Interviewer: The target is a transcriptional regulator from Paenibacillus.

Target sequence: MNSEFTIAVHCLVFLSMKDECMANSEDLSHSVGTHPARVRKVLSVLRKNGYLTTKEGAHGGYLLSRPSEEIKLGELYRLVAGGSLGPNWCSGESGSNCIVSSNMQDVMGSIYDGGEEALTSYFDSISIEDVKHRIGNGEACSSSKNELSSNG

Starting binder: SLFEEYANKINSRREMSKNGRITNQDFILNFVQIVFEYFAVLKKQYKNDKKALKDIKEKEKEAEKIFDKHNEKVEERSDEVVDEIINILFKVLQ

Computed backbone of the complex, before any changes:
């Protein structure tokens, strides 16, 4: 699983937790914890695909442009992580006289495509809102407040 | 060498994009990741060599500017644009 998928999910979750769903590139890069150029490239892809817009000015930044409950992890995986399951190198030589060697790349390619489809299907069941919920402390017993209690 | 190792990673992903197993956008995302991982390893390897570290950081900044410039343009998915970026960045990485 490549790290661009985690960066994309992280950025969208971070934005969904902000008042007005907006943050600047510097805040996002600090939260993600990697080189800013990696984060900015992922943000550019997200913006060009309708997940984010930008607002100009001193108080500008990236603004979430789709509801977090409507954004599925599977669509993000296809957008930023396509082909990540398959190896960088596959055994075999396409021009070989050996029937195994000459077919391995195509056969394994098909098998990896099936695996990626299964993975993406599972990710389609999980929204950015679901990730936000798993992170949030509003329902956790270890938080400083108990949300289920009226003793308050 | 370290350069050869990371160049092989880049070329392997580029072959996948050329044969349609990943998109050119997927390749560019992988490319940015690999380049800055390479610089992170270099900076750690040469942390006690002030002259080498300065040269590495200047090259890292150059790479950053190249990628940022392309973020602001209409994204080209053409093989010609992708291959041009690879050629430019390989000169920086060497």
């Amino acid at each position: 699983m490549n790290s661009e998928f985690t960066i994309a999910v992280h950025c969208l979750v971070f934005l969904s937790m902000k008042d007005e769903c907006m943050a600047n590139s510097e805040d996002l890069s600090h939260s993600v914890g990697t080189h800013p150029a990696r984060v900015r490239k992922v943000l550019s892809v997200l913006r060009k695909n309708g997940y984010l817009t930008t607002k100009e000015g001193a108080h500008g930044g990236y603004l979430l442009s789709r509801p977090s409950e409507e954004i599925k992890l599977g669509e993000l995986y296809r957008l930023v992580a396509g082909g990540s399951l398959g190896p960088n190198w596959c055994s075999g030589e396409s021009g070989s006289n050996c029937i195994v060697s000459s077919n391995m790349q195509d056969v394994m390619g098909s098998i990896y495509d099936g695996g990626e489809e299964a993975l993406t299907s599972y990710f389609d069941s999980i929204s950015i809102e679901d990730v936000k919920h798993r992170i949030g402390n509003g329902e956790a017993c270890s938080s400083s407040k108990n949300e289920l209690s009226s003793n308050g | 060498s370290l350069f050869e190792e990371y160049a092989n990673k880049i070329n392997s992903r580029r072959e996948m994009s050329k044969n349609g197993r990943i998109t050119n956008q997927d390749f560019i995302l992988n490319f940015v990741q690999i380049v800055f991982e390479y610089f992170a390893v270099l900076k750690k390897q040469y942390k006690n060599d002030k002259k080498a570290l300065k040269d590495i950081k200047e090259k890292e900044k150059e790479a950053e500017k190249i990628f940022d410039k392309h973020n602001e343009k209409v994204e080209e998915r053409s093989d010609e644009v992708v291959d041009e970026i690879i050629n430019i960045l390989f000169k920086v990485l060497q």

Designer: All structures and outcomes here are computed predictions, not measurements, and real binding may differ.

Interviewer: The first trial is V74D, at a binder loop valine with no steady target contact. What happens?

Designer: Predicted affinity increases, and V74D becomes the running best. The aspartate only grazes the target's K48. A negative charge may suit this helix, which carries both R47 and K48, but so light a contact is only a partial explanation.

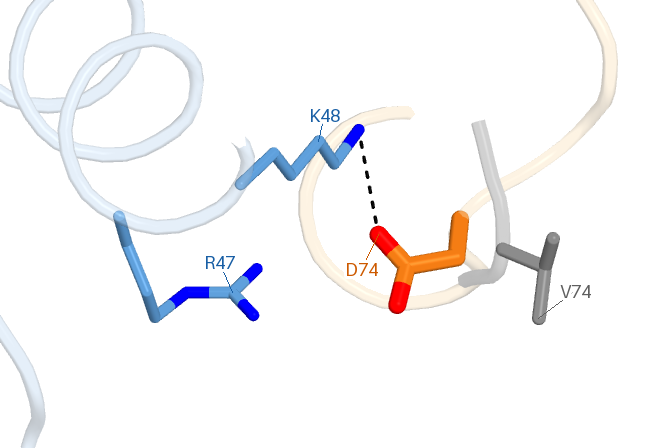
V74D beside target R47 and K48, with the old side chain gray, the new one orange and target residues blue. These views use one predicted model apiece and draw its polar contacts as dashes; the description keeps to bonds found in a majority of the models.

Interviewer: In the binder's first helix, R13 hydrogen-bonds to N88 in a target loop. What does R13E do?

Designer: It is predicted to weaken binding, so R13 stays. The glutamate finds no lasting partner. Elsewhere, binder M16 settles against target N88, while binder D26 loses its packing with target G82. The charge reversal may be responsible, though the contacts don't establish that.

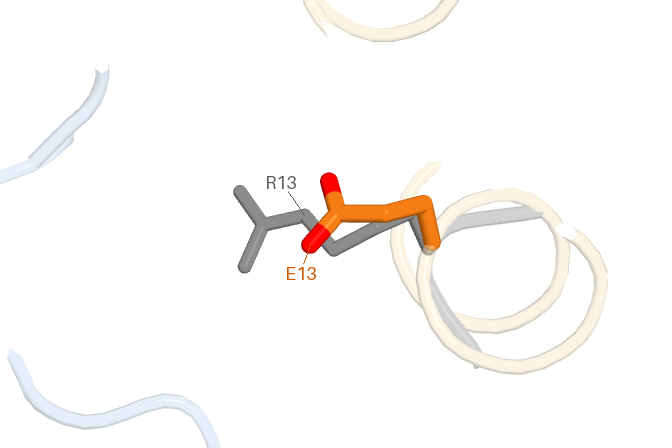
R13E, with the old binder laid onto the new pose and no target residue near enough to draw.

Interviewer: D68, in the binder's third helix, forms a salt bridge with target R40. How does D68Y fare?

Designer: It scores far below the running best and is dropped. The binder can no longer be placed reliably on the target. Tyrosine removes the charge that pairs with R40 and adds a bulky ring, and either could be the cause.

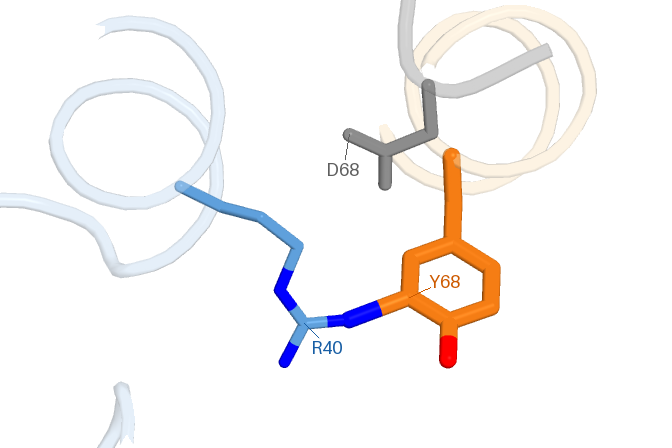
D68Y shown with target R40.

Interviewer: What about R21H, at a binder loop arginine that just brushes target G109?

Designer: Predicted affinity is essentially unchanged, and R21 is retained. Histidine makes no persistent contact, but the arginine apparently has little to lose in this design.

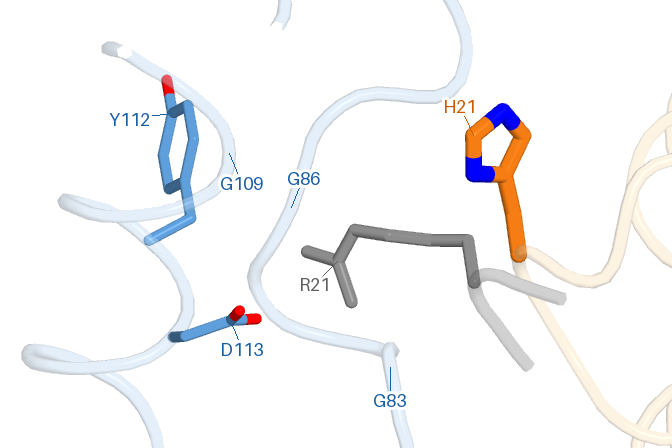
R21H with target G83, G86, G109, Y112 and D113.

Interviewer: N71, in the binder's third helix, rests against target K41 and S44. What comes of N71Y?

Designer: It is expected to reduce affinity sharply and is not kept. No dependable bound arrangement emerges. A compact asparagine lies close to the target helix, probably leaving too little room for an aromatic ring.

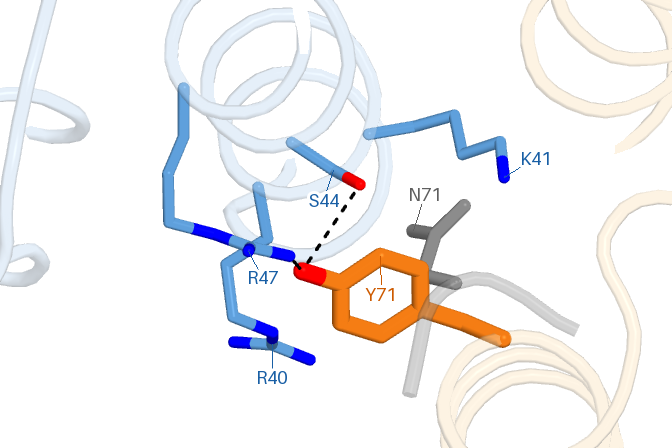
N71Y alongside target R40, K41, S44 and R47.

Interviewer: R77Y changes a binder loop arginine that has no stable contact with the target. How does it compare?

Designer: It scores above the running best, which now becomes V74D+R77Y. The tyrosine hydrogen-bonds to target K41. Binder M16 also gains packing against target N88, binder E60 a hydrogen bond to target H35, and the backbone of binder F67 one to K41. A likely reason is that tyrosine can accept a hydrogen bond from lysine, whereas arginine brings a like charge.

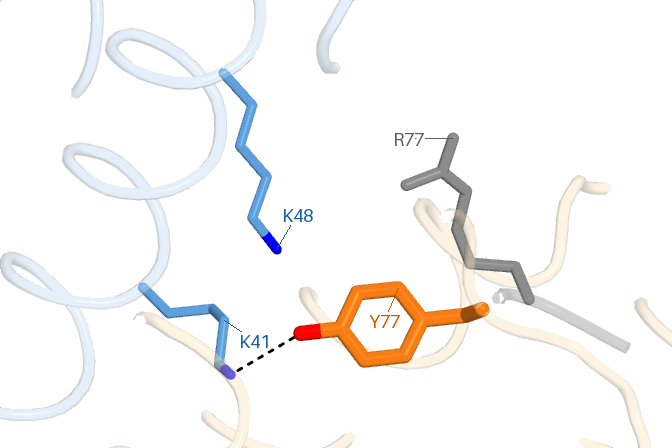
R77Y with target K41 and K48.

Interviewer: E64, in the binder's third helix, lies against target H35, hydrogen-bonds to it and forms a salt bridge with R40. What does E64K do?

Designer: Predicted affinity decreases steeply, so the glutamate stays. The variant's position on the target is uncertain. Lysine presumably turns attraction to R40 into repulsion, and it cannot accept a hydrogen bond from histidine as glutamate can.

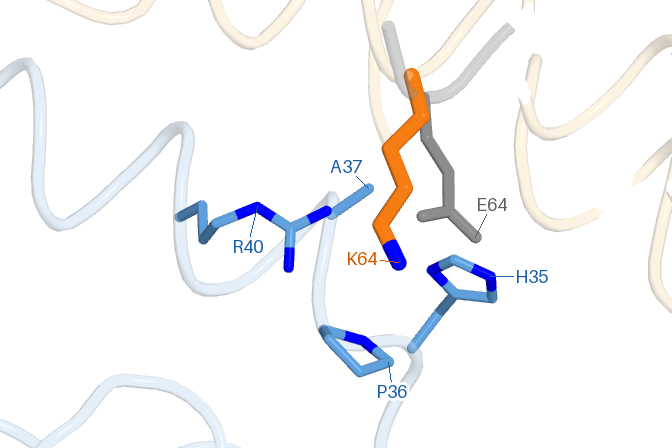
E64K laid onto the earlier design's pose, with target H35, P36, A37 and R40.

Interviewer: N71Y now comes on top of V74D+R77Y. Here the asparagine touches target K41 and S44, hydrogen-bonds to K41, and uses its backbone to bond with S44 and R47. What is the result?

Designer: The variant is predicted to bind far more weakly and is set aside. Again there is no trustworthy placement, suggesting that the ring fits poorly with or without Y77.

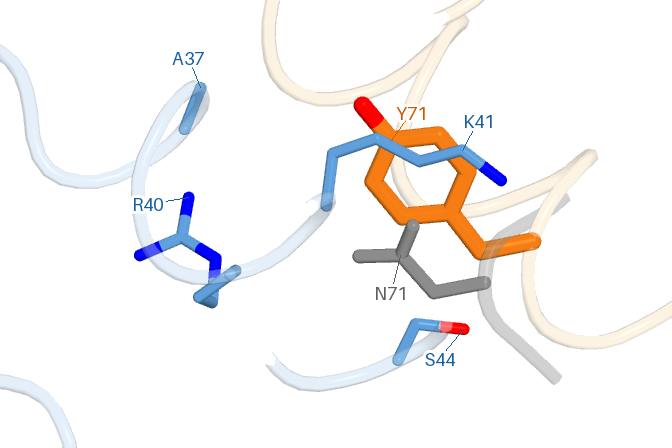
N71Y shown with target A37, R40, K41 and S44.

Interviewer: And R13E on this running best, where binder R13 still hydrogen-bonds to target N88?

Designer: This time it is predicted to weaken binding greatly, and R13 remains. The glutamate again holds no steady contact. A negative charge may be unwelcome here, but the contacts don't explain why the penalty is larger.

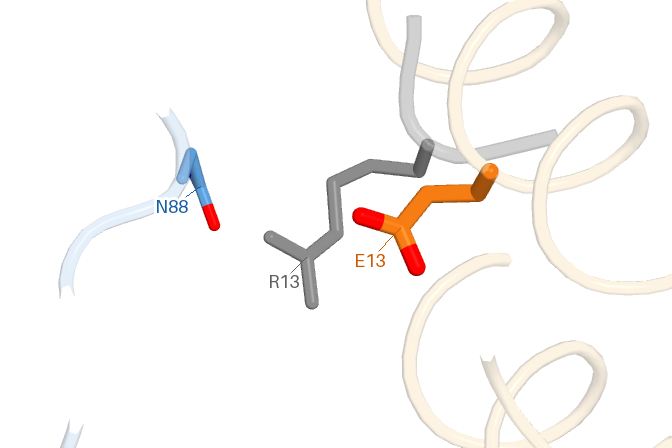
R13E with target N88.

Interviewer: In the binder's second helix, Q25 sits against target V45 and hydrogen-bonds to the backbone of L79. How does Q25W do?

Designer: It scores far below the running best and is discarded. The prediction cannot settle on a bound position. Tryptophan offers more nonpolar surface for V45, but it is probably too large and cannot reproduce the geometry of glutamine's hydrogen bond.

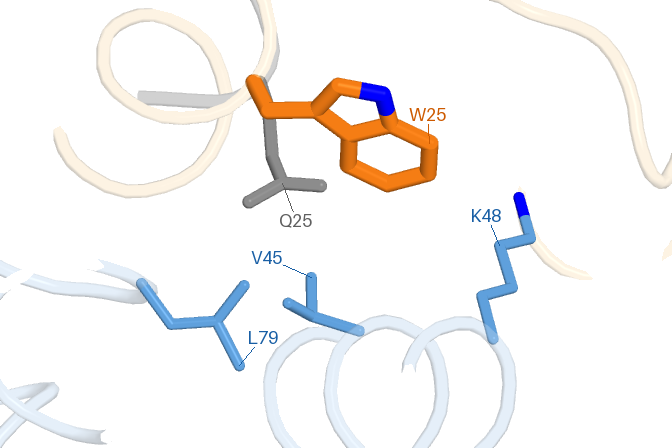
Q25W beside target V45, K48 and L79.

Interviewer: R13Q puts a neutral side chain in place of the binder arginine that bonds to target N88. What follows?

Designer: Predicted affinity stays about level, and the mutation is not carried forward. Like glutamate, glutamine has no lasting target contact. The bond to N88 therefore looks dispensable, which points to the negative charge as the likelier problem with R13E.

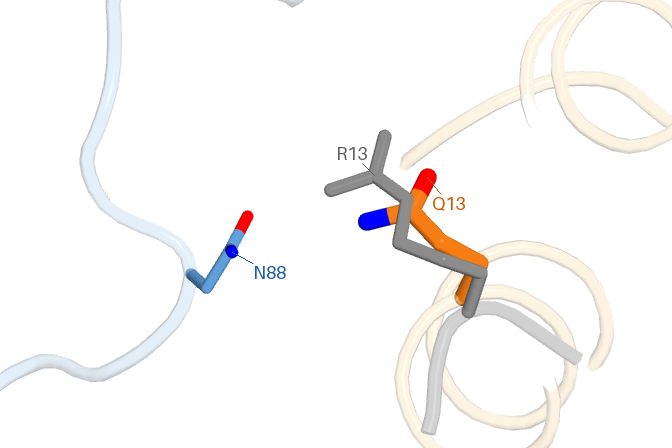
R13Q with target N88.

Interviewer: V32, in the binder's second helix, nestles against target R38 and K41. What about V32Q?

Designer: It is expected to reduce affinity substantially, so valine stays. The complex is too uncertain to read contacts from. Although arginine and lysine have charged tips, their stems are hydrocarbon. A short nonpolar valine probably fits against those stems better than a longer, polar glutamine.

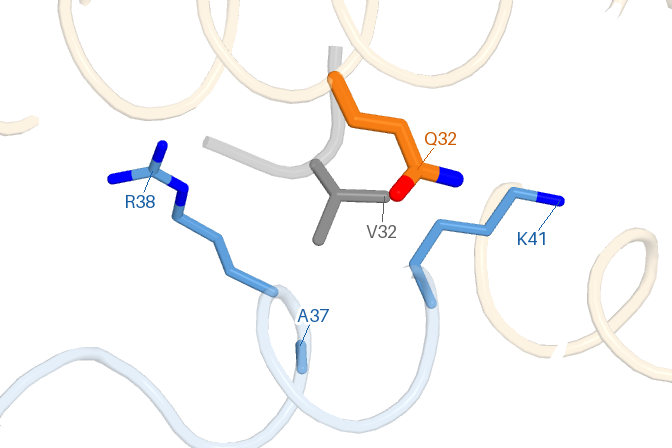
V32Q with target A37, R38 and K41.

Interviewer: A turn along the same binder helix, F36 covers target H35, A37 and R38. What happens with F36G?

Designer: Predicted affinity decreases by a wide margin, and the mutation is rejected. The binder has no well-defined seat on the target. Glycine removes the whole ring and also tends to destabilize helices, so both packing and helix shape may suffer.

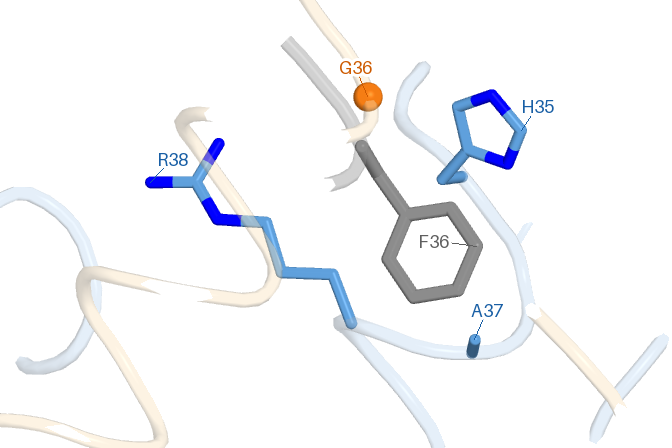
F36G alongside target H35, A37 and R38.

Interviewer: And F36W, with a larger ring replacing the one that meets target H35, A37 and R38?

Designer: That variant is also predicted to bind much more weakly, leaving F36 in place. It gives no reliable complex either. Taken with the glycine result, this suggests a site suited to phenylalanine's size and shape, where being aromatic is not enough.

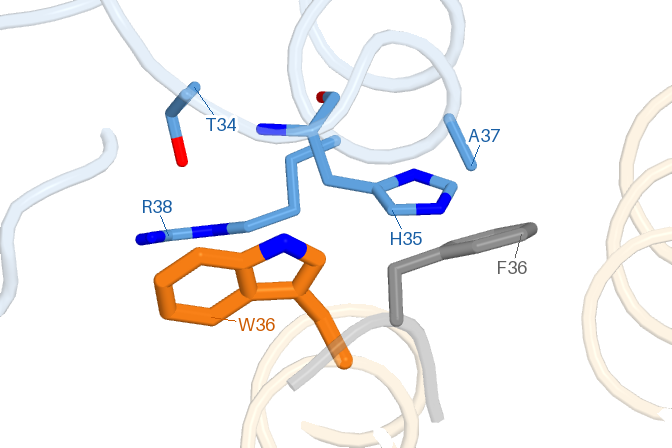
F36W with target T34, H35, A37 and R38.

Interviewer: D26, also in the binder's second helix, makes only glancing contact with target L79, V80 and G82. What does D26I do?

Designer: It is predicted to strengthen binding greatly and joins V74D+R77Y in the running best. Isoleucine packs against target L79, V80, A81 and G82, where a helix gives way to a loop. Binder R21 also comes to lie on target G83 and hydrogen-bonds to the backbones of G83 and G86. This nonpolar patch likely prefers a branched hydrocarbon to a carboxylate, which is costly to pull out of water.

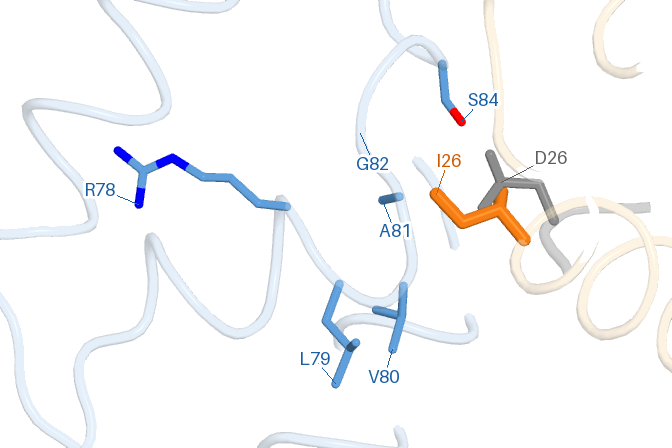
D26I with target R78, L79, V80, A81, G82 and S84.

Interviewer: F67, in the binder's third helix, hydrogen-bonds through its backbone to target K41. How does F67V compare?

Designer: It scores about the same as the running best, which keeps F67. Valine just skims target A37. Binder Q25 gains a hydrogen bond to target N49, and binder E60 packs against target H35. Meanwhile, binder E64 loses its hydrogen bond to H35, and the backbones of binder H70 and K73 lose theirs to target K48. The gains and losses may roughly cancel.

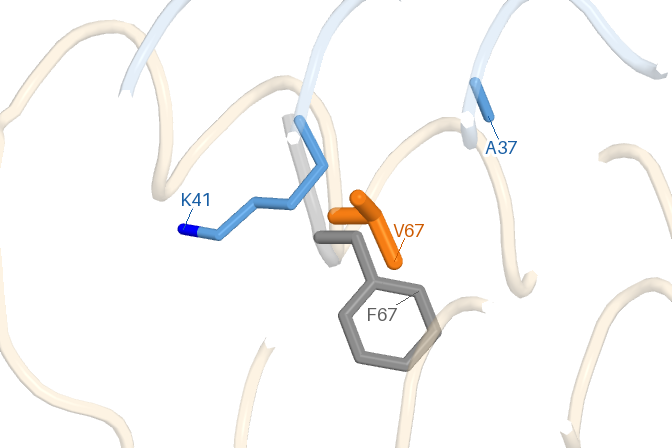
F67V beside target A37 and K41.

Interviewer: Which design is the best overall?

Designer: D26I+V74D+R77Y, which scores far above the starting binder and has a confidently predicted interface. In that complex, binder D74 forms a salt bridge with target R47.

Its sequence: SLFEEYANKINSRREMSKNGRITNQIFILNFVQIVFEYFAVLKKQYKNDKKALKDIKEKEKEAEKIFDKHNEKDEEYSDEVVDEIINILFKVLQ

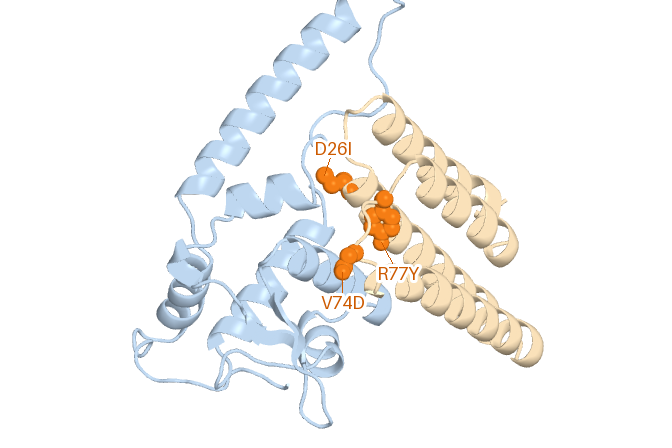
The whole final complex, with the target pale blue, the binder pale orange and the side chains changed by D26I+V74D+R77Y as orange spheres.

Interviewer: What does this target want from a binder?

Designer: The predictions favor a closely fitted, largely nonpolar face on the binder's second helix. I26 covers the target from L79 to G82, I28 and L29 meet K41, and L29 also reaches V42, V45 and V80. Binder V32 lies against target R38 and K41, and binder F36 against H35, A37 and R38. At binder position 25, beside target V45, glutamine is preferred to tryptophan.

Alongside that face, they favor acidic and hydrogen-bonding partners for the target's basic helix: binder E64 and D68 for R40, D74 for R47, and a compact N71 together with Y77 for K41. Histidine at binder position 21 is tolerated, but that result comes without I26, in whose presence R21 engages the target loop. Glutamine at 13 and valine at 67 make little difference.

The predictions argue against a negative charge at binder position 13, replacing the acids at 64 or 68 with lysine or tyrosine respectively, bulky rings at 25 or 71, a longer polar side chain at 32, and either removing or enlarging the ring at 36.